A tyrosine, set on a helix among glutamates, arginines and valines, marks this site on a bacterial DUF523 domain-containing protein. A 66-residue minibinder meets the site with two helices. Every structure and binding effect described here is computed, not measured.

Target sequence: MEKILISACLIGKNVRYDGENVKLKSSIIERWLTEDRLVPVCPEVEGGLAVPRPPAEIVWGSGEDILDGKSLIRNRAGKDVTEYYLRGSQTGLETARRNHIKIAVLKTRSPACGLYEIYDGSFSRNLKPGKGVFTALLIRHGIKIFTESELNEALEYLRVLEVRKIHKKQYEI

Starting binder: LKEQIKIVQEQIDSLLDLAEELFDENNKRGPGHEYAGIILSIIKTTVNIIEILNKILAKLQEIARQ

Predicted structure:
């Protein structure tokens, strides 16, 4: 059975910077919970950040620039929290590897988990195109990322993974 | 028979490549783009065809072992 890496806040864990969650109301999520398919992850908490905590934004560029050492993540209090995000992202990647993860559903706009857009570092609710640092790391390791608004797409990608596995077995016969 | 098995395997490989391209197209365009529904429908059809071809391949391989 293909396991799915998922942002912990999407399944009701109180790990967001404000101590809240954004639990999805979805029959798809309920099905995956029943199937014991979901592997929760929160790079910020696993990297050692507190709950609650000041919100953080990538100051320049995107998650790839964080991985390459070209930019940093700063919280609203002005503290450089980059090492927490890097540590948590590496821990999350190790979790993904242990579970043979090929697919993830990650929370939008997060400096860790954003896929299409991230906040621009001004703490003014301004968005720009870009990926979070954890998202960028997972993509570098061949993991397909979907957002909480793309659950139907994630379902079809699970089907691709299943038919690919069947084909690979038959190809080896 | 071996040639027919190879043809079906290559068809599955091509459809898997198409599916990945369609997911990449959705990713490039972002969520809620104007073609999202159409692309998802094409992905569903592509995977349905792959499932059928996997069954055909299994039958051909079963025959080849006899």
């Amino acid at each position: 059975m293909e396991k799915i890496l998922i942002s912990a806040c999407l399944i009701g864990k109180n790990v967001r910077y404000d101590g809240e969650n954004v639990k999805l109301k979805s029959s798809i999520i309920e099905r995956w919970l029943t199937e014991d398919r979901l592997v929760p992850v929160c790079p910020e908490v696993e990297g050692g950040l507190a709950v609650p905590r000041p919100p953080a934004e990538i100051v320049w560029g995107s998650g790839e620039d964080i991985l390459d050492g070209k930019s940093l993540i700063r919280n609203r209090a002005g503290k450089d929290v980059t090492e927490y995000y890097l540590r948590g992202s590496q821990t999350g990647l190790e979790t993904a590897r242990r579970n043979h993860i090929k697919i993830a559903v990650l929370k939008t706009r997060s400096p860790a988990c954003g896929l299409y857009e991230i906040y621009d570092g001004s703490f003014s609710r301004n968005l720009k195109p870009g990926k979070g640092v954890f998202t960028a790391l997972l993509i570098r390791h061949g993991i397909k990322i979907f957002t909480e608004s793309e659950l139907n797409e994630a379902l079809e990608y699970l089907r691709v993974l299943e038919v690919r596995k069947i084909h690979k077995k038959q190809y080896e016969i | 028979l071996k040639e027919q098995i190879k043809i079906v395997q290559e068809q599955i490989d091509s459809l898997l490549d198409l599916a990945e391209e369609l997911f990449d197209e959705n990713n490039k365009r972002g969520p809620g783009h104007e073609y999202a529904g159409i692309i998802l429908s094409i992905i569903k059809t592509t995977v349905n065809i792959i499932e059928i071809l996997n069954k055909i391949l299994a039958k051909l391989q079963e025959i080849a072992r006899q």

The tyrosine is Y157. Throughout, residues numbered above 100 belong to the target, and all others to the binder.

## Variant 1: E51->L and Q61->A

On the binder's second helix, E51 forms a salt bridge with R159 and touches V163, while Q61 hydrogen-bonds to the Q170 backbone. Per the model, these substitutions probably lower affinity sharply. L51 only grazes Q170, A61 has no lasting contact, and the binder shifts. Removing two polar anchors may let the helix slide.

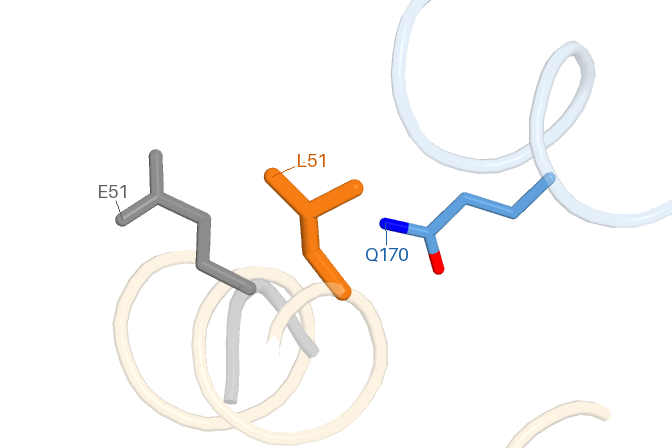
E51->L near target Q170, with the old binder overlaid on the new pose, the old side chain gray, the new one orange and target residues blue. These views use one predicted model apiece and draw its polar contacts as dashes; the discussion ignores those that don't recur across predictions.

## Variant 2: L16->R and F23->K

On the first helix, L16 rests against R164, and F23 nestles among K144, F146, E153, E156 and Y157. All told, this variant is predicted to bind far more weakly than the starting design. No reliable bound arrangement emerges. Positive charges beside R164 and K144 plausibly bring repulsion where there was nonpolar packing.

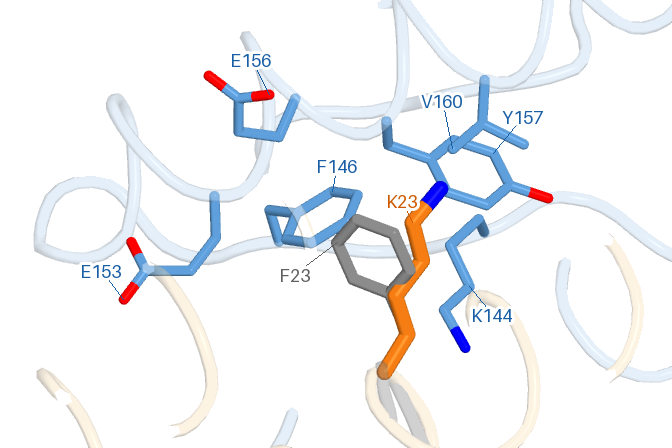
F23->K overlaid on the earlier pose, among target K144, F146, E153, E156 and Y157.

## Variant 3: D13->E and E51->L

D13, on the first helix, hydrogen-bonds to H167, and E51 pairs with R159. These substitutions likely make a poorer binder than the starting design, by prediction. E13 still touches H167 and L51 touches V163, but the hydrogen bond and salt bridge are gone. Simple contact seems a weak replacement for polar pairing.

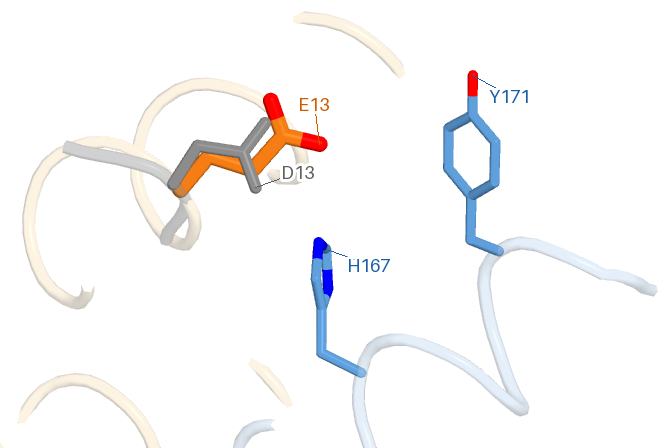
D13->E beside target H167 and Y171.

## Variant 4: Q9->Y and R65->L

Q9, early in the first helix, lies against H167 and Y171, while R65, ending the second, brushes I173. Under these substitutions, the interface is expected to become much weaker. The binder cannot be placed with confidence, so no contacts explain the result, though a tyrosine ring might crowd its neighbors.

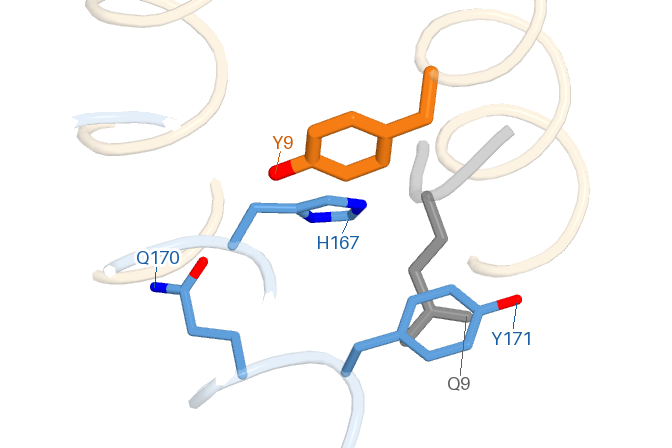
Q9->Y overlaid on the earlier pose, near target H167, Q170 and Y171.

## Variant 5: E51->F and Q61->H

Rings replace the partners of R159 and the Q170 backbone. Per the model, this probably lowers affinity. F51 leans on E162 and V163, and H61 on I173, while N54 loses its hydrogen bonds to V163 and Q170. The new packing apparently fails to repay the lost polar links.

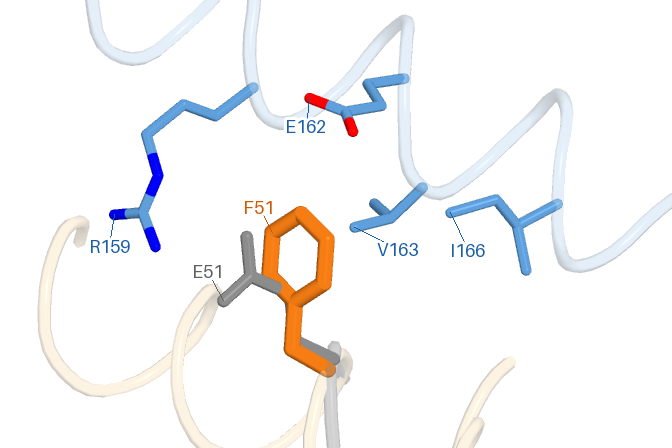
E51->F among target R159, E162, V163 and I166.

## Variant 6: L16->R and E20->I

L16 touches R164, and E20, one turn along, forms a salt bridge with that arginine and a hydrogen bond with Y157. All told, the variant is predicted to bind much more weakly. Its placement is uncertain, but removing an acid and adding a base near R164 could turn attraction into repulsion.

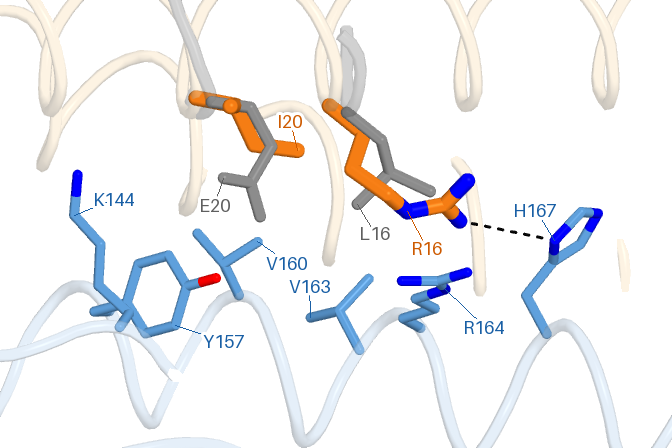
L16->R and E20->I near target Y157, V160, R164 and H167.

## Variant 7: I43->V and N54->Q

On the second helix, I43 contacts E156, while N54 touches I166 and makes backbone-mediated hydrogen bonds with V163 and Q170. The prediction for this pair: likely a better binder than the starting design. Q54 keeps those bonds and adds packing against V163 and Q170, whereas V43 scarcely reaches E156. Glutamine's extra methylene may improve the fit, although neither substitution is tested alone. Both carry forward into the best design so far.

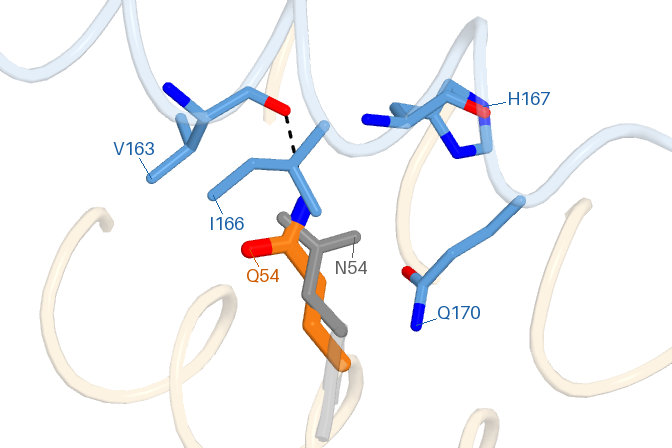
N54->Q beside target V163, I166, H167 and Q170.

## Variant 8: Q9->R and F23->A

Q9 now hydrogen-bonds to the Q170 backbone and touches Y171, and F23 still sits by F146 and Y157. Under these substitutions, the modelled interface becomes far weaker. R9 preserves the glutamine's contacts, but A23 reaches only Y157, and E20 loses its hold on that tyrosine. The missing ring is the likelier cause.

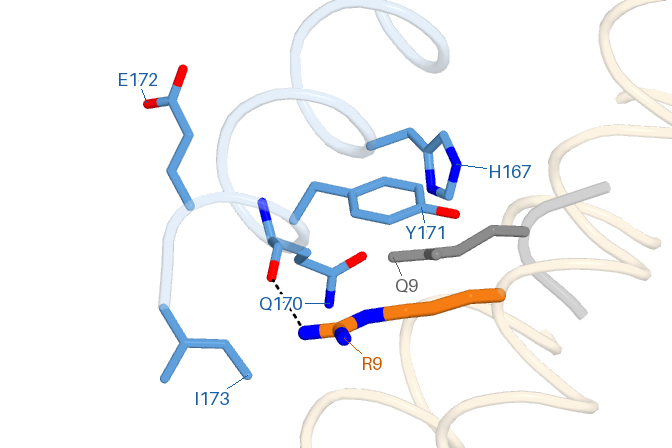
Q9->R near target H167, Q170 and Y171.

## Variant 9: Q9->L and E51->P

Q9 engages Q170 and Y171, and E51 pairs with R159. Per the model, these replacements probably reduce affinity greatly. L9 settles against H167 and Y171, P51 makes no stable contact, and Q54 lets go of V163 and I166. Besides removing the salt bridge, proline lacks a backbone amide hydrogen and may distort the helix.

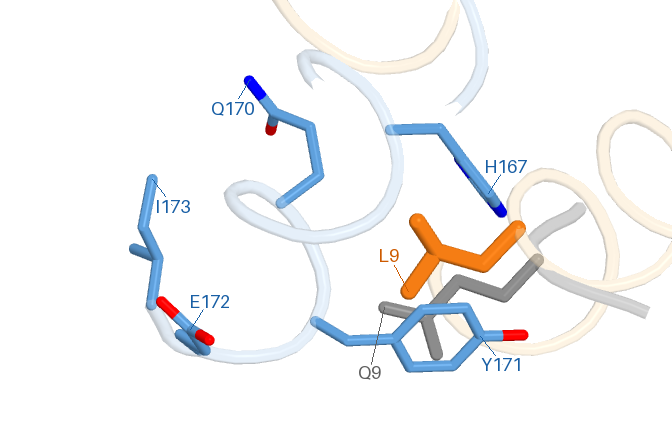
Q9->L near target H167, Q170 and Y171.

## Variant 10: I12->W and A58->V

I12, on the first helix, rests on H167, while A58, on the second, grazes Q170. All told, this variant is expected to bind far more weakly. W12 spreads across V163, I166, H167 and Q170, and V58 stays marginal. Q54 loses its grip on V163, suggesting that the bulky ring gains contacts at a neighbor's expense.

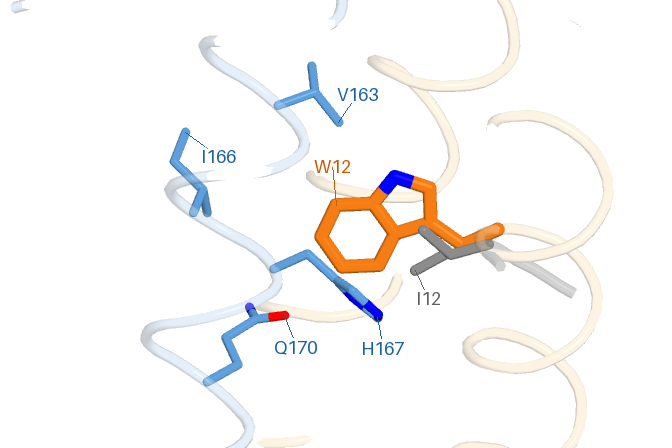
I12->W against target V163, I166, H167 and Q170.

## Variant 11: Q9->D and D13->T

Q9 hydrogen-bonds to the Q170 backbone, and D13 to H167. The computed result is likely a poorer binder than the best design so far. D9 takes over the bond to H167, which T13 hardly reaches. The cost may be the link to Q170, since aspartate is shorter than glutamine and has no amide donor.

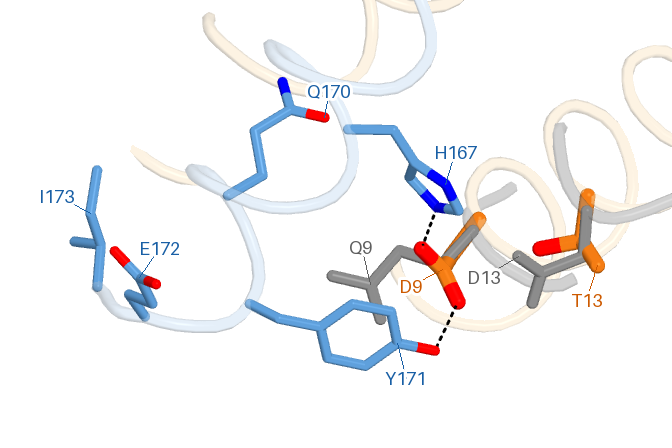
Q9->D and D13->T near target H167, Q170 and Y171.

## Variant 12: G30->E and E51->S

G30, in the loop between the helices, skims Y116, and E51 pairs with R159. Under these substitutions, the interface is predicted to weaken greatly. E30 finds no steady partner, S51 merely brushes V163, and E20 parts from Y157. The lost salt bridge is again a suspect, and the loop may also need glycine's flexibility.

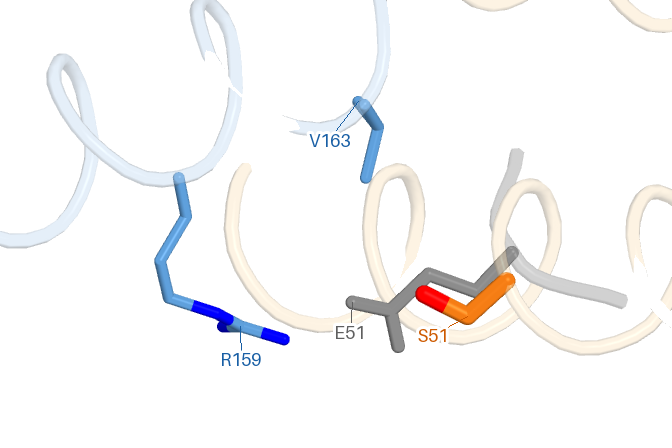
E51->S near target R159 and V163.

## Variant 13: Q9->I and F23->M

Q9 contacts Q170 and Y171, while F23 spans the patch from K144 to Y157. Per the model, this pair probably lowers affinity. I9 lies against H167 and Y171 without a hydrogen bond. M23 retains F146, E153 and Y157 but misses K144 and E156, and E20 releases Y157. Flexible methionine seems only a partial substitute for a flat ring.

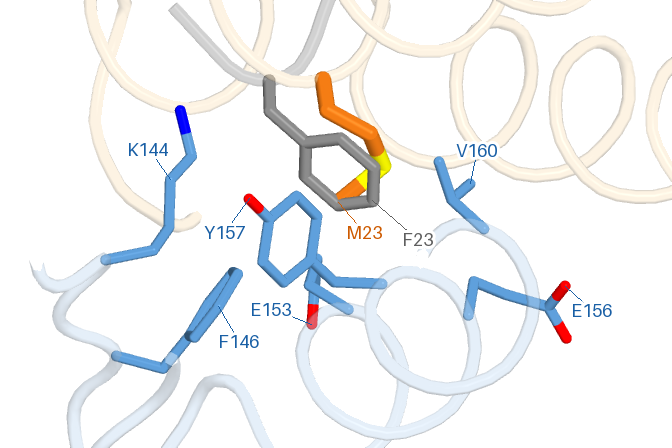
F23->M among target K144, F146, E153, E156 and Y157.

## Variant 14: D13->A and I50->L

D13 hydrogen-bonds to H167, and I50, on the second helix, sits against V163. All told, the variant binds more weakly in the model. L50 keeps its contact, but A13 cannot replace the hydrogen bond, and Q54 and Q61 lose theirs to Q170. Each replacement of D13 breaks its bond to H167, which may contribute to these declines.

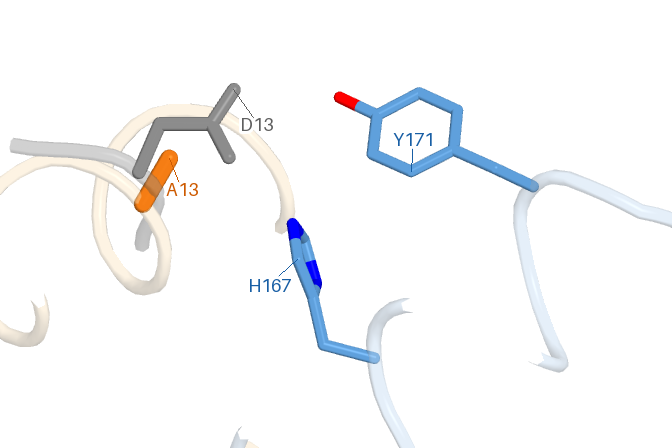
D13->A beside target H167 and Y171.

## Variant 15: N27->Q and V47->I

N27, at the end of the first helix, only grazes L115 and Y116, while V47, on the second, touches R159 and V163. The prediction here: likely a better binder than the best design so far. Q27 hydrogen-bonds to Y116, E150 and the I145 backbone, and I47 lies against E156, R159 and V160. An extra carbon apparently brings new partners within reach of each, though their contributions cannot be separated. Both substitutions carry forward.

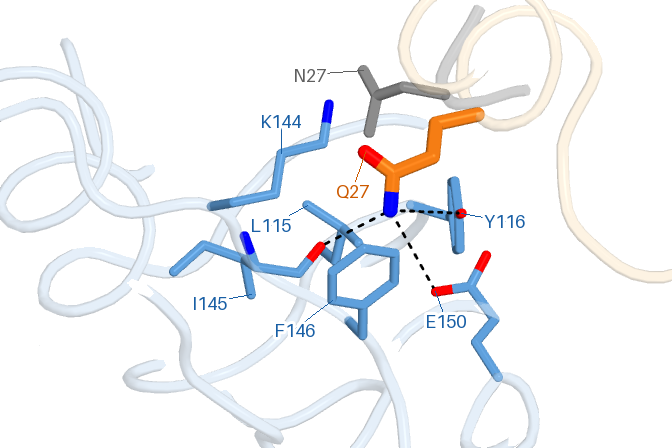
N27->Q near target L115, Y116, I145 and E150.

## Variant 16: E20->Q and F23->W

E20 links Y157 and R164, and F23 now contacts F146, E153, E156 and Y157. Under these substitutions, the interface is expected to become far weaker. W23 keeps the same neighbors, but Q20 holds only a hydrogen bond to R164. D24 loses its salt bridge with K144, and Q27 its bond to Y116. Lost charge, added bulk or both may be responsible.

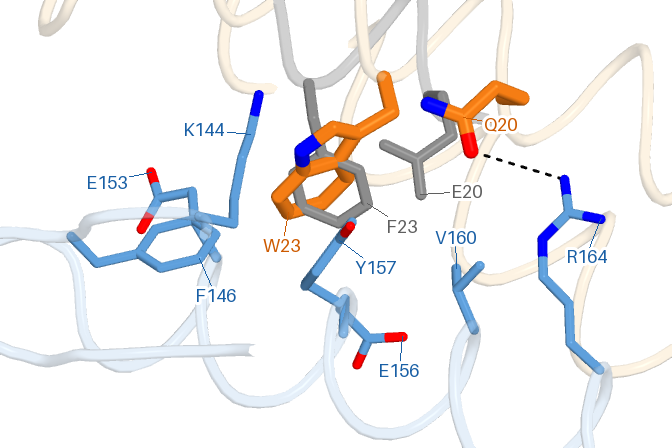
F23->W and E20->Q among target K144, F146, Y157 and R164.

## Variant 17: I12->K and K44->F

I12 touches H167, and K44, on the second helix, lies against E156. Per the model, these substitutions probably cut affinity steeply. K12 hydrogen-bonds to H167 and Q170, and F44 contacts E156 and R159, so the contacts do not explain the decline. Partly burying lysine's charge, or removing a positive charge near E156, could be costly.

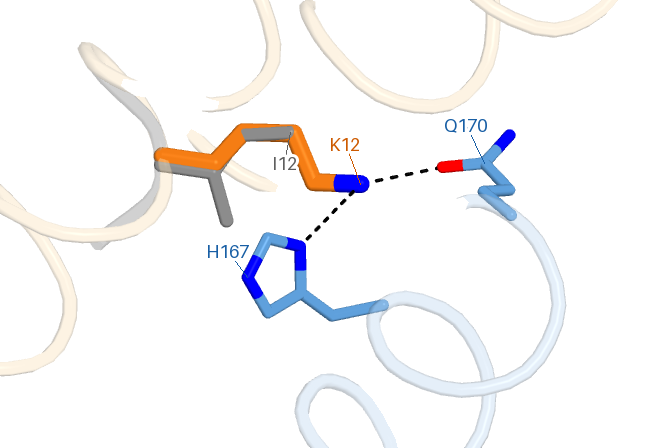
I12->K beside target H167 and Q170.

## What the target wants

The best design overall is variant 15, which combines N27->Q, I43->V, V47->I and N54->Q. It is predicted to bind far better than the starting design, with a confidently modelled interface.

Final binder: LKEQIKIVQEQIDSLLDLAEELFDENQKRGPGHEYAGIILSIVKTTINIIEILQKILAKLQEIARQ

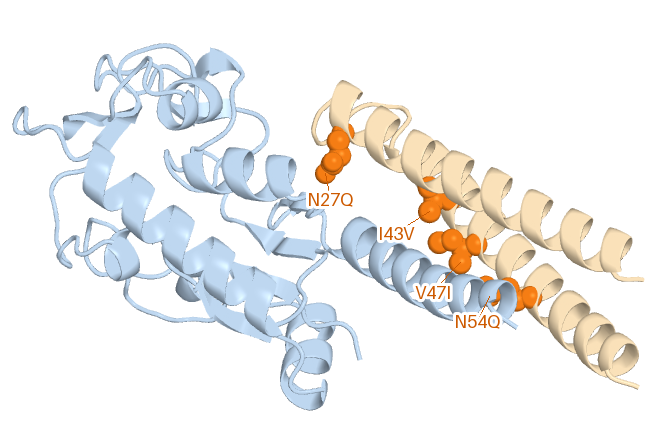
The final complex, with the target pale blue, the binder pale orange and the side chains that differ from the start as orange spheres.

The predictions favor phenylalanine at binder position 23, beside F146 and Y157, and medium-sized aliphatic residues along the target helix: I12, L16, I47 and I50. Around these they favor acids with specific partners, namely D13 for H167, E20 for Y157 and R164, and E51 for R159. Glutamines at 9, 27, 54 and 61 supply hydrogen bonds that reach the target's backbone.

Because substitutions come in pairs, each preference is an inference. The predictions disfavor tryptophan at 12 or 23, loss of the ring at 23, positive charge at 12, 16 or 23, proline within the second helix, and removal of the paired acids. They favor small changes in side-chain length that keep the existing chemistry and add contacts without breaking polar links.